Designing a minibinder for an Albugo glutaredoxin domain-containing protein

The binder covers a patch of this Albugo protein where a tyrosine, a cysteine, a proline and a phenylalanine run from a loop into a helix, with charged and polar residues around them. All structures and changes in binding described here are computed, not measured.

Target sequence: MSKEFVENEIKVNPVVVFSKSYCPFCTKTKSLLAKHSAKHKVIELDLVQDGEAIQATLHEMTGQNTVPNIFIGGQFVGGNSDLQKLEKEGVLVEKLKACGAI

Starting binder, 81 residues: GAREEMKELLEEYLEALLDKLEKNGISKEVREKLRKMFKSKLEKGELDEDKVAEVFEKIIEAAKDRDEDKIMEIYEKYFGQ

Predicted starting complex, target first:
Amino acid sequence: MSKEFVENEIKVNPVVVFSKSYCPFCTKTKSLLAKHSAKHKVIELDLVQDGEAIQATLHEMTGQNTVPNIFIGGQFVGGNSDLQKLEKEGVLVEKLKACGAI
Amino acid sequence: GAREEMKELLEEYLEALLDKLEKNGISKEVREKLRKMFKSKLEKGELDEDKVAEVFEKIIEAAKDRDEDKIMEIYEKYFGQ
Repeated sequence: MSKEFVENEIKVNPVVVFSKSYCPFCTKTKSLLAKHSAKHKVIELDLVQDGEAIQATLHEMTGQNTVPNIFIGGQFVGGNSDLQKLEKEGVLVEKLKACGAI
Repeated sequence: GAREEMKELLEEYLEALLDKLEKNGISKEVREKLRKMFKSKLEKGELDEDKVAEVFEKIIEAAKDRDEDKIMEIYEKYFGQ
């Protein structure tokens, strides 16, 4: 089931990015995480069989129906604009360290 | 700066959308109309990252059915002139 899949991925990975391979905002998110050498898992919803069901599940769980859809330390962050805001505010590194991504 | 970087990203996203529409059989006429309308909004600074992502997802869904009227309805609803 998609909910069990999503919950497990969020539980076992310090950072999860639900993404689409053609989305440049998803690319920006991945680049920012890579800049910090953060451990992160990317799930490309346009390239996996159950991507639409996973995206619908994410919408039910979070209220967000767009990608990127980002979790850090099991907590919903939002999209690329939310992640960039955490970086600009100087708190992203703290969150990445707290969950062991760095 | 950041404004120019966002403009470049939105143009890249537009081209990704149009490529997906072409692969779903959407006519060149509709694709070029969307390109012109989007670039006009982009030059005016009227586009928001999150709104663009939401609207483009809806357009791609309509393109799977080759529903060109629906594509134009979605665009007008969210970016209307």

At the start, the binder's first helix lays M6, L9, L10 and Y13 against target F25, with Y13 also covering target Y22, C23 and P24. Its third helix supplies hydrogen bonds to target N80 and S81 and salt bridges to target K20 and E52. Every substitution is in the binder. Each variant is made from and compared with the reference, meaning the best design so far.

1. Would L9→I, K20→Q, E49→K and I60→V together disrupt binding? Yes, predicted binding is severely disrupted, and the reference stays. In the reference, binder L9 rests on target F25 and K28, binder K20 and I60 lie against target Y22, and binder E49 touches target F25 and hydrogen-bonds to N80. The variant cannot be placed reliably on the target. The charge reversal at position 49 is a plausible cause, but no substitution can be singled out.

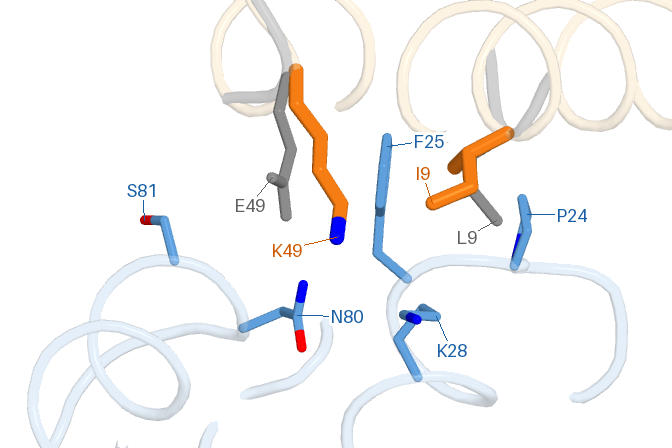
E49→K and L9→I, laid onto the reference pose near target P24, F25, K28, N80 and S81, with old side chains gray, new ones orange and target residues blue. In every panel, a dashed line is a polar contact in that particular model; the text follows the consensus of the predictions, so the two can differ.

2. Suppose someone swaps in L10→M: is that an upgrade? No, the prediction is more of a wash, and it is not kept. Leucine and methionine both sit against target F25 from the first helix. Their similar size and nonpolar character probably let either serve beside the aromatic ring.

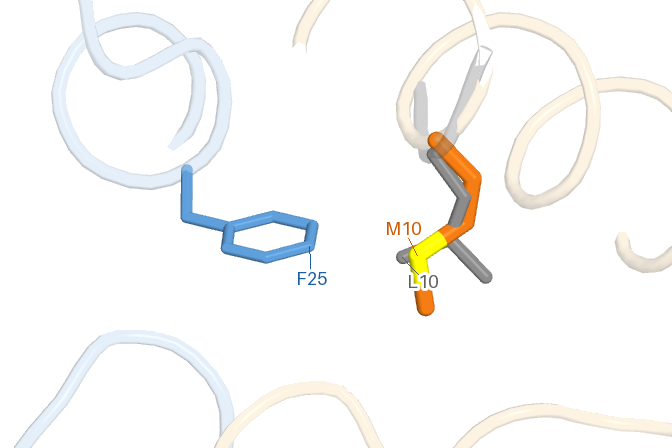
L10→M beside target F25.

3. Does L10→H raise, lower or preserve binding? It lowers predicted binding, so leucine stays. Histidine still reaches target F25, which suggests that contact alone is not enough. Its polar ring is probably a poorer partner for phenylalanine than leucine or methionine is.

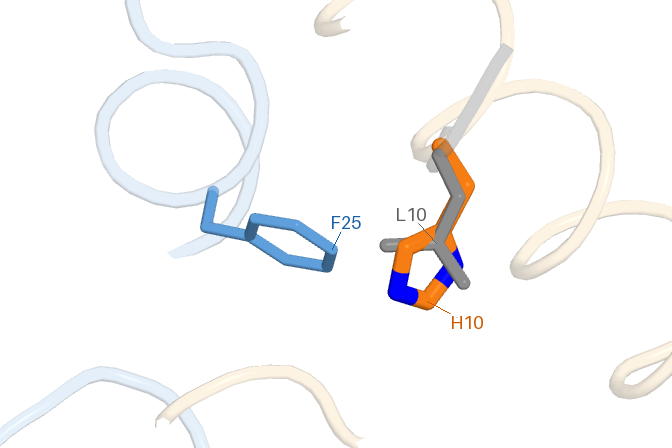
L10→H beside target F25.

4. Which word fits binding with E5→Y and E49→R, stronger or weaker? Much weaker, by prediction, and both are dropped. Binder E5 in the first helix forms a salt bridge with target K28, which tyrosine cannot reproduce. Arginine puts a longer, positive side chain where binder E49 meets target F25 and N80. No dependable bound arrangement emerges, and either substitution could be responsible.

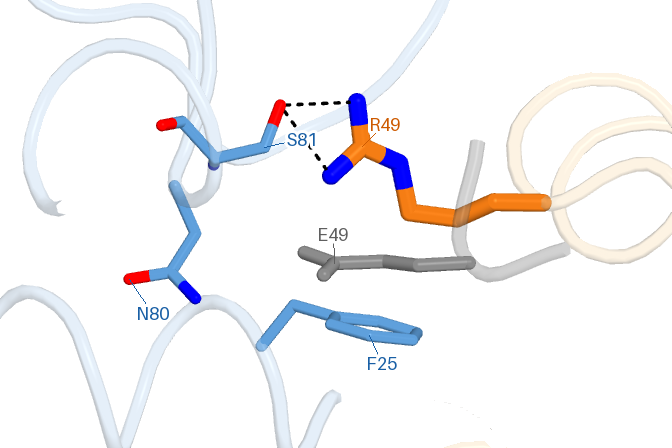
E49→R with target F25, N80 and S81.

5. Would L21→H disrupt binding? No, it enhances predicted binding, and this variant becomes the reference. Neither leucine nor histidine at this first-helix position keeps a contact with the target. The gains appear on the third helix, where binder E54 and E57 now lie against target T66 and E57 hydrogen-bonds to target Q55. A shift in how the helices settle is possible, but the contacts do not show how histidine would cause it.

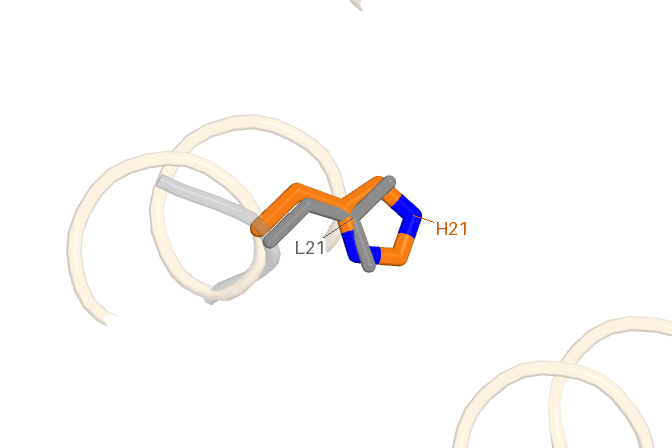
L21→H, with no target residue near enough to be drawn.

6. Suppose E57→Q and I60→V go in together: is that an upgrade? No, it is a large predicted downgrade, with no trustworthy placement on the target, and the reference holds. Binder E57 forms a salt bridge with target K20 alongside its contacts with Q55 and T66, while binder I60 only grazes target K20 and Y22. Glutamine can still hydrogen-bond but has no charge, making the salt bridge the likelier loss, although the pair is not separated here.

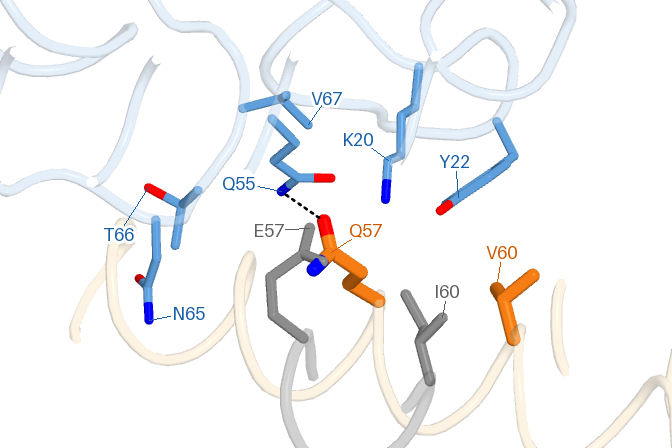
E57→Q and I60→V with target K20, Y22, Q55 and T66.

7. Do L9→P and E12→R raise, lower or preserve binding? They lower it sharply in the prediction, and neither is kept. Binder position 9 trades target F25 and K28 for P24, while position 12 loses its hold on P24. Binder A53 gains target F25, but binder E5 loses its salt bridge to target K28, and binder K20 leaves target Y22. Proline tends to distort helices, which could explain losses spread along the first helix, though arginine may contribute.

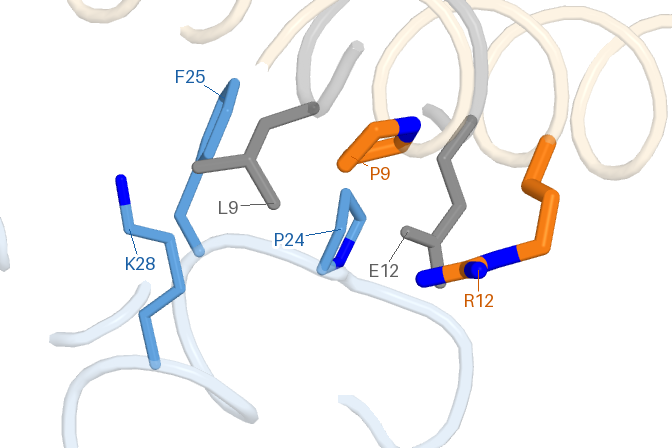
L9→P and E12→R with target P24, F25 and K28.

8. Is binding stronger or weaker with E12→I and A16→N? Neither: it is predicted to be about equal, and the reference is unchanged. Isoleucine rests on target P24 as glutamate does. Asparagine keeps alanine's contact with target Y22 and adds a hydrogen bond to that residue's backbone, while binder L9 loses touch with target K28. The gain and loss may cancel, or each may matter little.

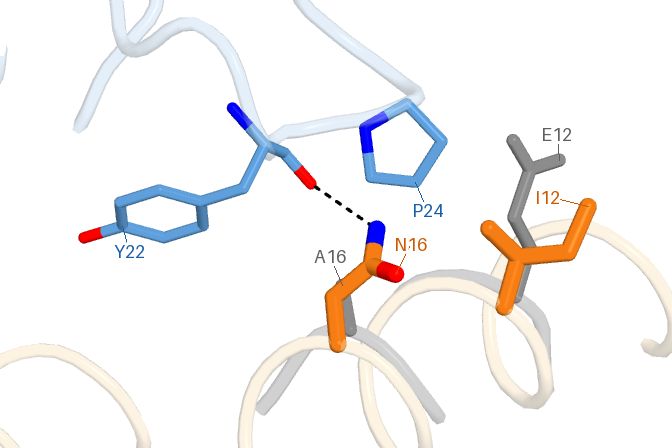
A16→N and E12→I with target Y22 and P24.

9. Would D50→E disrupt binding? Yes, predicted binding suffers, so aspartate stays. Binder D50 in the third helix hydrogen-bonds to target S81, whereas glutamate finds no lasting contact. Since the charge is the same, the extra methylene group probably carries the carboxylate out of position for the serine.

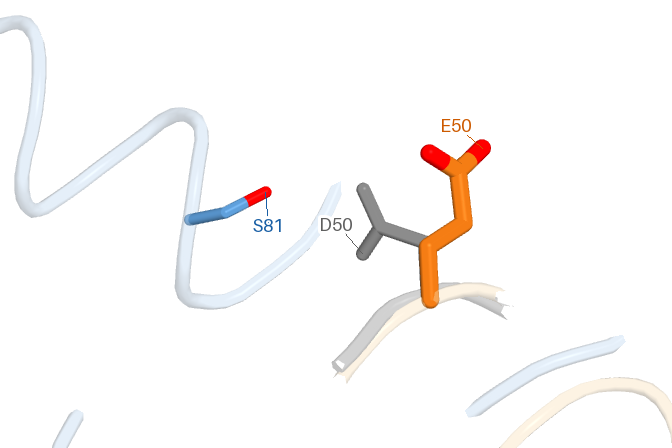
D50→E near target S81.

10. Suppose someone combines L10→M with I60→V: is that an upgrade? Yes, it is a predicted upgrade, and both join H21 in the new reference. Methionine maintains the contact with target F25, valine only brushes target Y22 and no longer grazes target K20, and binder A53 now meets F25 too. A closer fit around that ring may be the benefit. L10→M alone makes little difference in variant 2, but that design lacks H21, so valine cannot take sole credit.

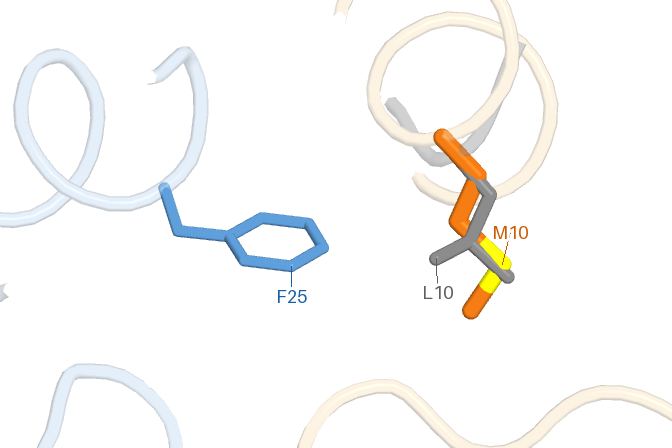
L10→M next to target F25.

11. Do E12→R, E49→S, D50→N and E57→I raise, lower or preserve binding? They lower predicted binding greatly, and all are discarded. In the reference, binder E12 touches target P24, E49 engages target F25, N80 and S81, D50 bonds to target S81, and E57 holds target K20, Q55 and T66. The variant has no convincing bound position. Removing these acids probably dismantles much of the polar network, although their separate shares are unknown.

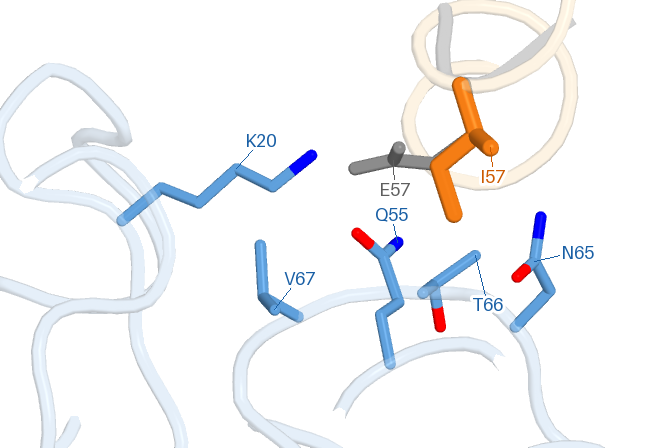
E57→I, laid onto the reference pose near target K20, Q55, N65, T66 and V67.

12. Is binding stronger or weaker with L9→I alone? It is predicted to be far weaker, and leucine remains. Binder L9 lies on target P24 and F25 in the current reference, while isoleucine meets F25 and K28. Binder M10 also loses target F25, and binder E54 loses target T66. Isoleucine has leucine's size but branches nearer the backbone, which may unsettle how both helices sit. It could also account for some of the loss in variant 1.

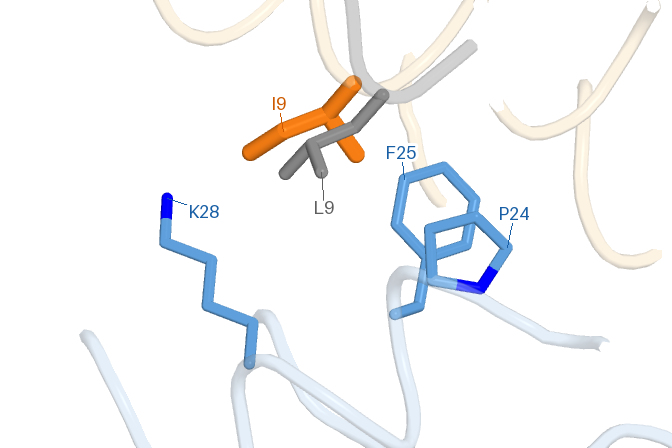
L9→I with target P24, F25 and K28.

13. Would L9→I together with D50→E disrupt binding? Yes, modelled binding is badly disrupted, and the reference stands. The pair alters both the packing of binder L9 on target P24 and F25 and the side chain that bonds to target S81. The complex is too uncertain to read new contacts from, but the result agrees with each substitution's predicted cost on its own.

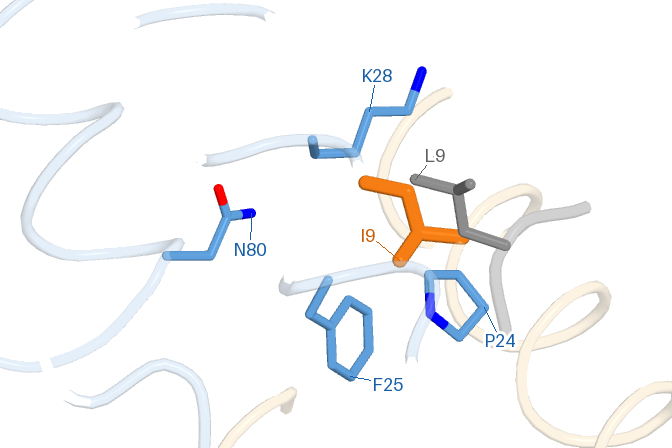
L9→I with target P24, F25, K28 and N80.

14. Suppose D50→E is paired with E57→Q: is that an upgrade? No, it is a steep predicted downgrade, and neither is carried forward. With no reliable model of the complex, the likely explanation is that the third helix loses both its hydrogen bond to target S81 and its salt bridge to target K20. E57→Q also appears in the large loss of variant 6, which points to a role for that charge without isolating it.

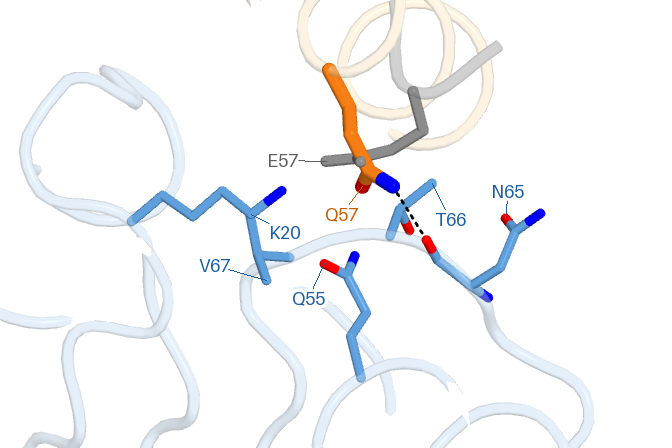
E57→Q with target K20, Q55, N65, T66 and V67.

15. Does M6→F raise, lower or preserve binding? It lowers computed binding drastically, so methionine stays. Binder M6 in the first helix nestles against target F25, and with phenylalanine the binder finds no well-defined seat. Aromatic rings often pair well, but this spot may need a slim, flexible chain that can bend around the target's ring.

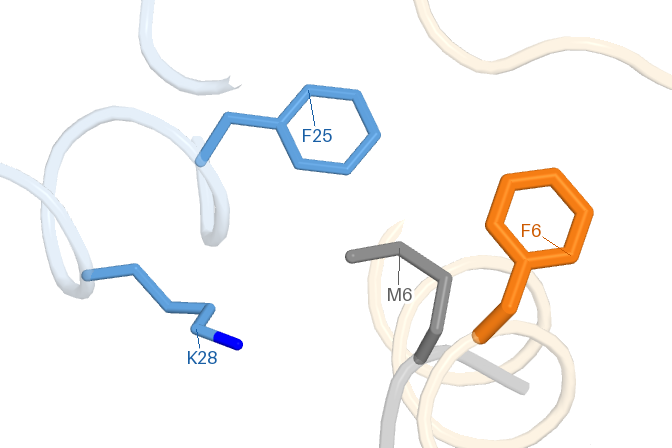
M6→F with target F25 and K28.

16. Is binding stronger or weaker with A16→N, D19→V, E43→K and Y75→M? Stronger, by prediction, and the variant becomes the reference. Asparagine again adds a hydrogen bond to the backbone of target Y22 while keeping alanine's packing, and binder K64 now lies against its salt-bridge partner, target E52. Binder positions 19, 43 and 75, in the first, second and fourth helices, have no persistent target contact before or after. The new bond may help, but it brings no net gain in variant 8, so the credit belongs to the group.

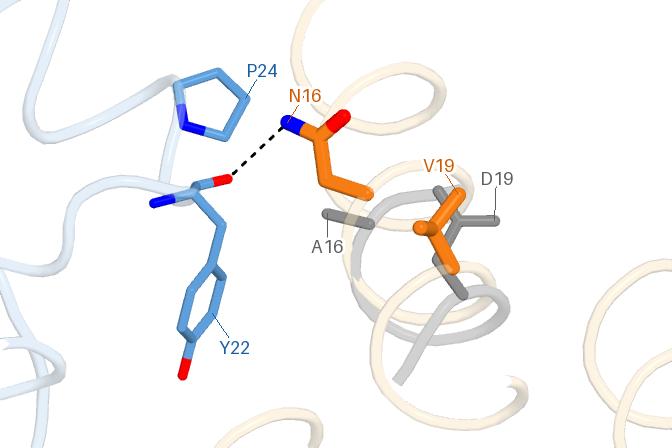
A16→N and D19→V with target Y22 and P24.

Variant 16 is the best design overall, with predicted binding far better than at the start. It carries L10→M, A16→N, D19→V, L21→H, E43→K, I60→V and Y75→M.

Final binder: GAREEMKELMEEYLENLLVKHEKNGISKEVREKLRKMFKSKLKKGELDEDKVAEVFEKIVEAAKDRDEDKIMEIMEKYFGQ

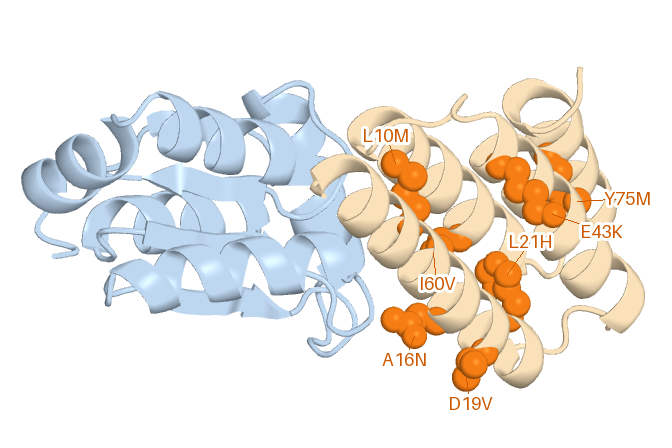
The whole final complex, with the target pale blue, the binder pale orange and side chains that differ from the start as orange spheres.

What does this target want from a binder? The predictions favor a closely fitted nonpolar surface around target P24 and F25, with methionine at binder position 6, leucine at 9, and methionine or leucine at 10. In the final design, binder V52 and A53 also meet F25, Y13 spans target Y22 through F25, and N16 bonds to the backbone of Y22, although their individual worth is untested.

Around that core, the favored designs keep binder E49 and D50 for target N80 and S81, binder E57 for target K20, Q55 and T66, binder E5 for target K28, and binder K64 for target E52. Positions away from the interface can matter too, as binder H21 shows. The predictions argue against phenylalanine at binder position 6, isoleucine at 9, histidine at 10 and glutamate at 50. On the less direct evidence of combined substitutions, they also argue against proline in the first helix and against giving up the acids at 49 and 57.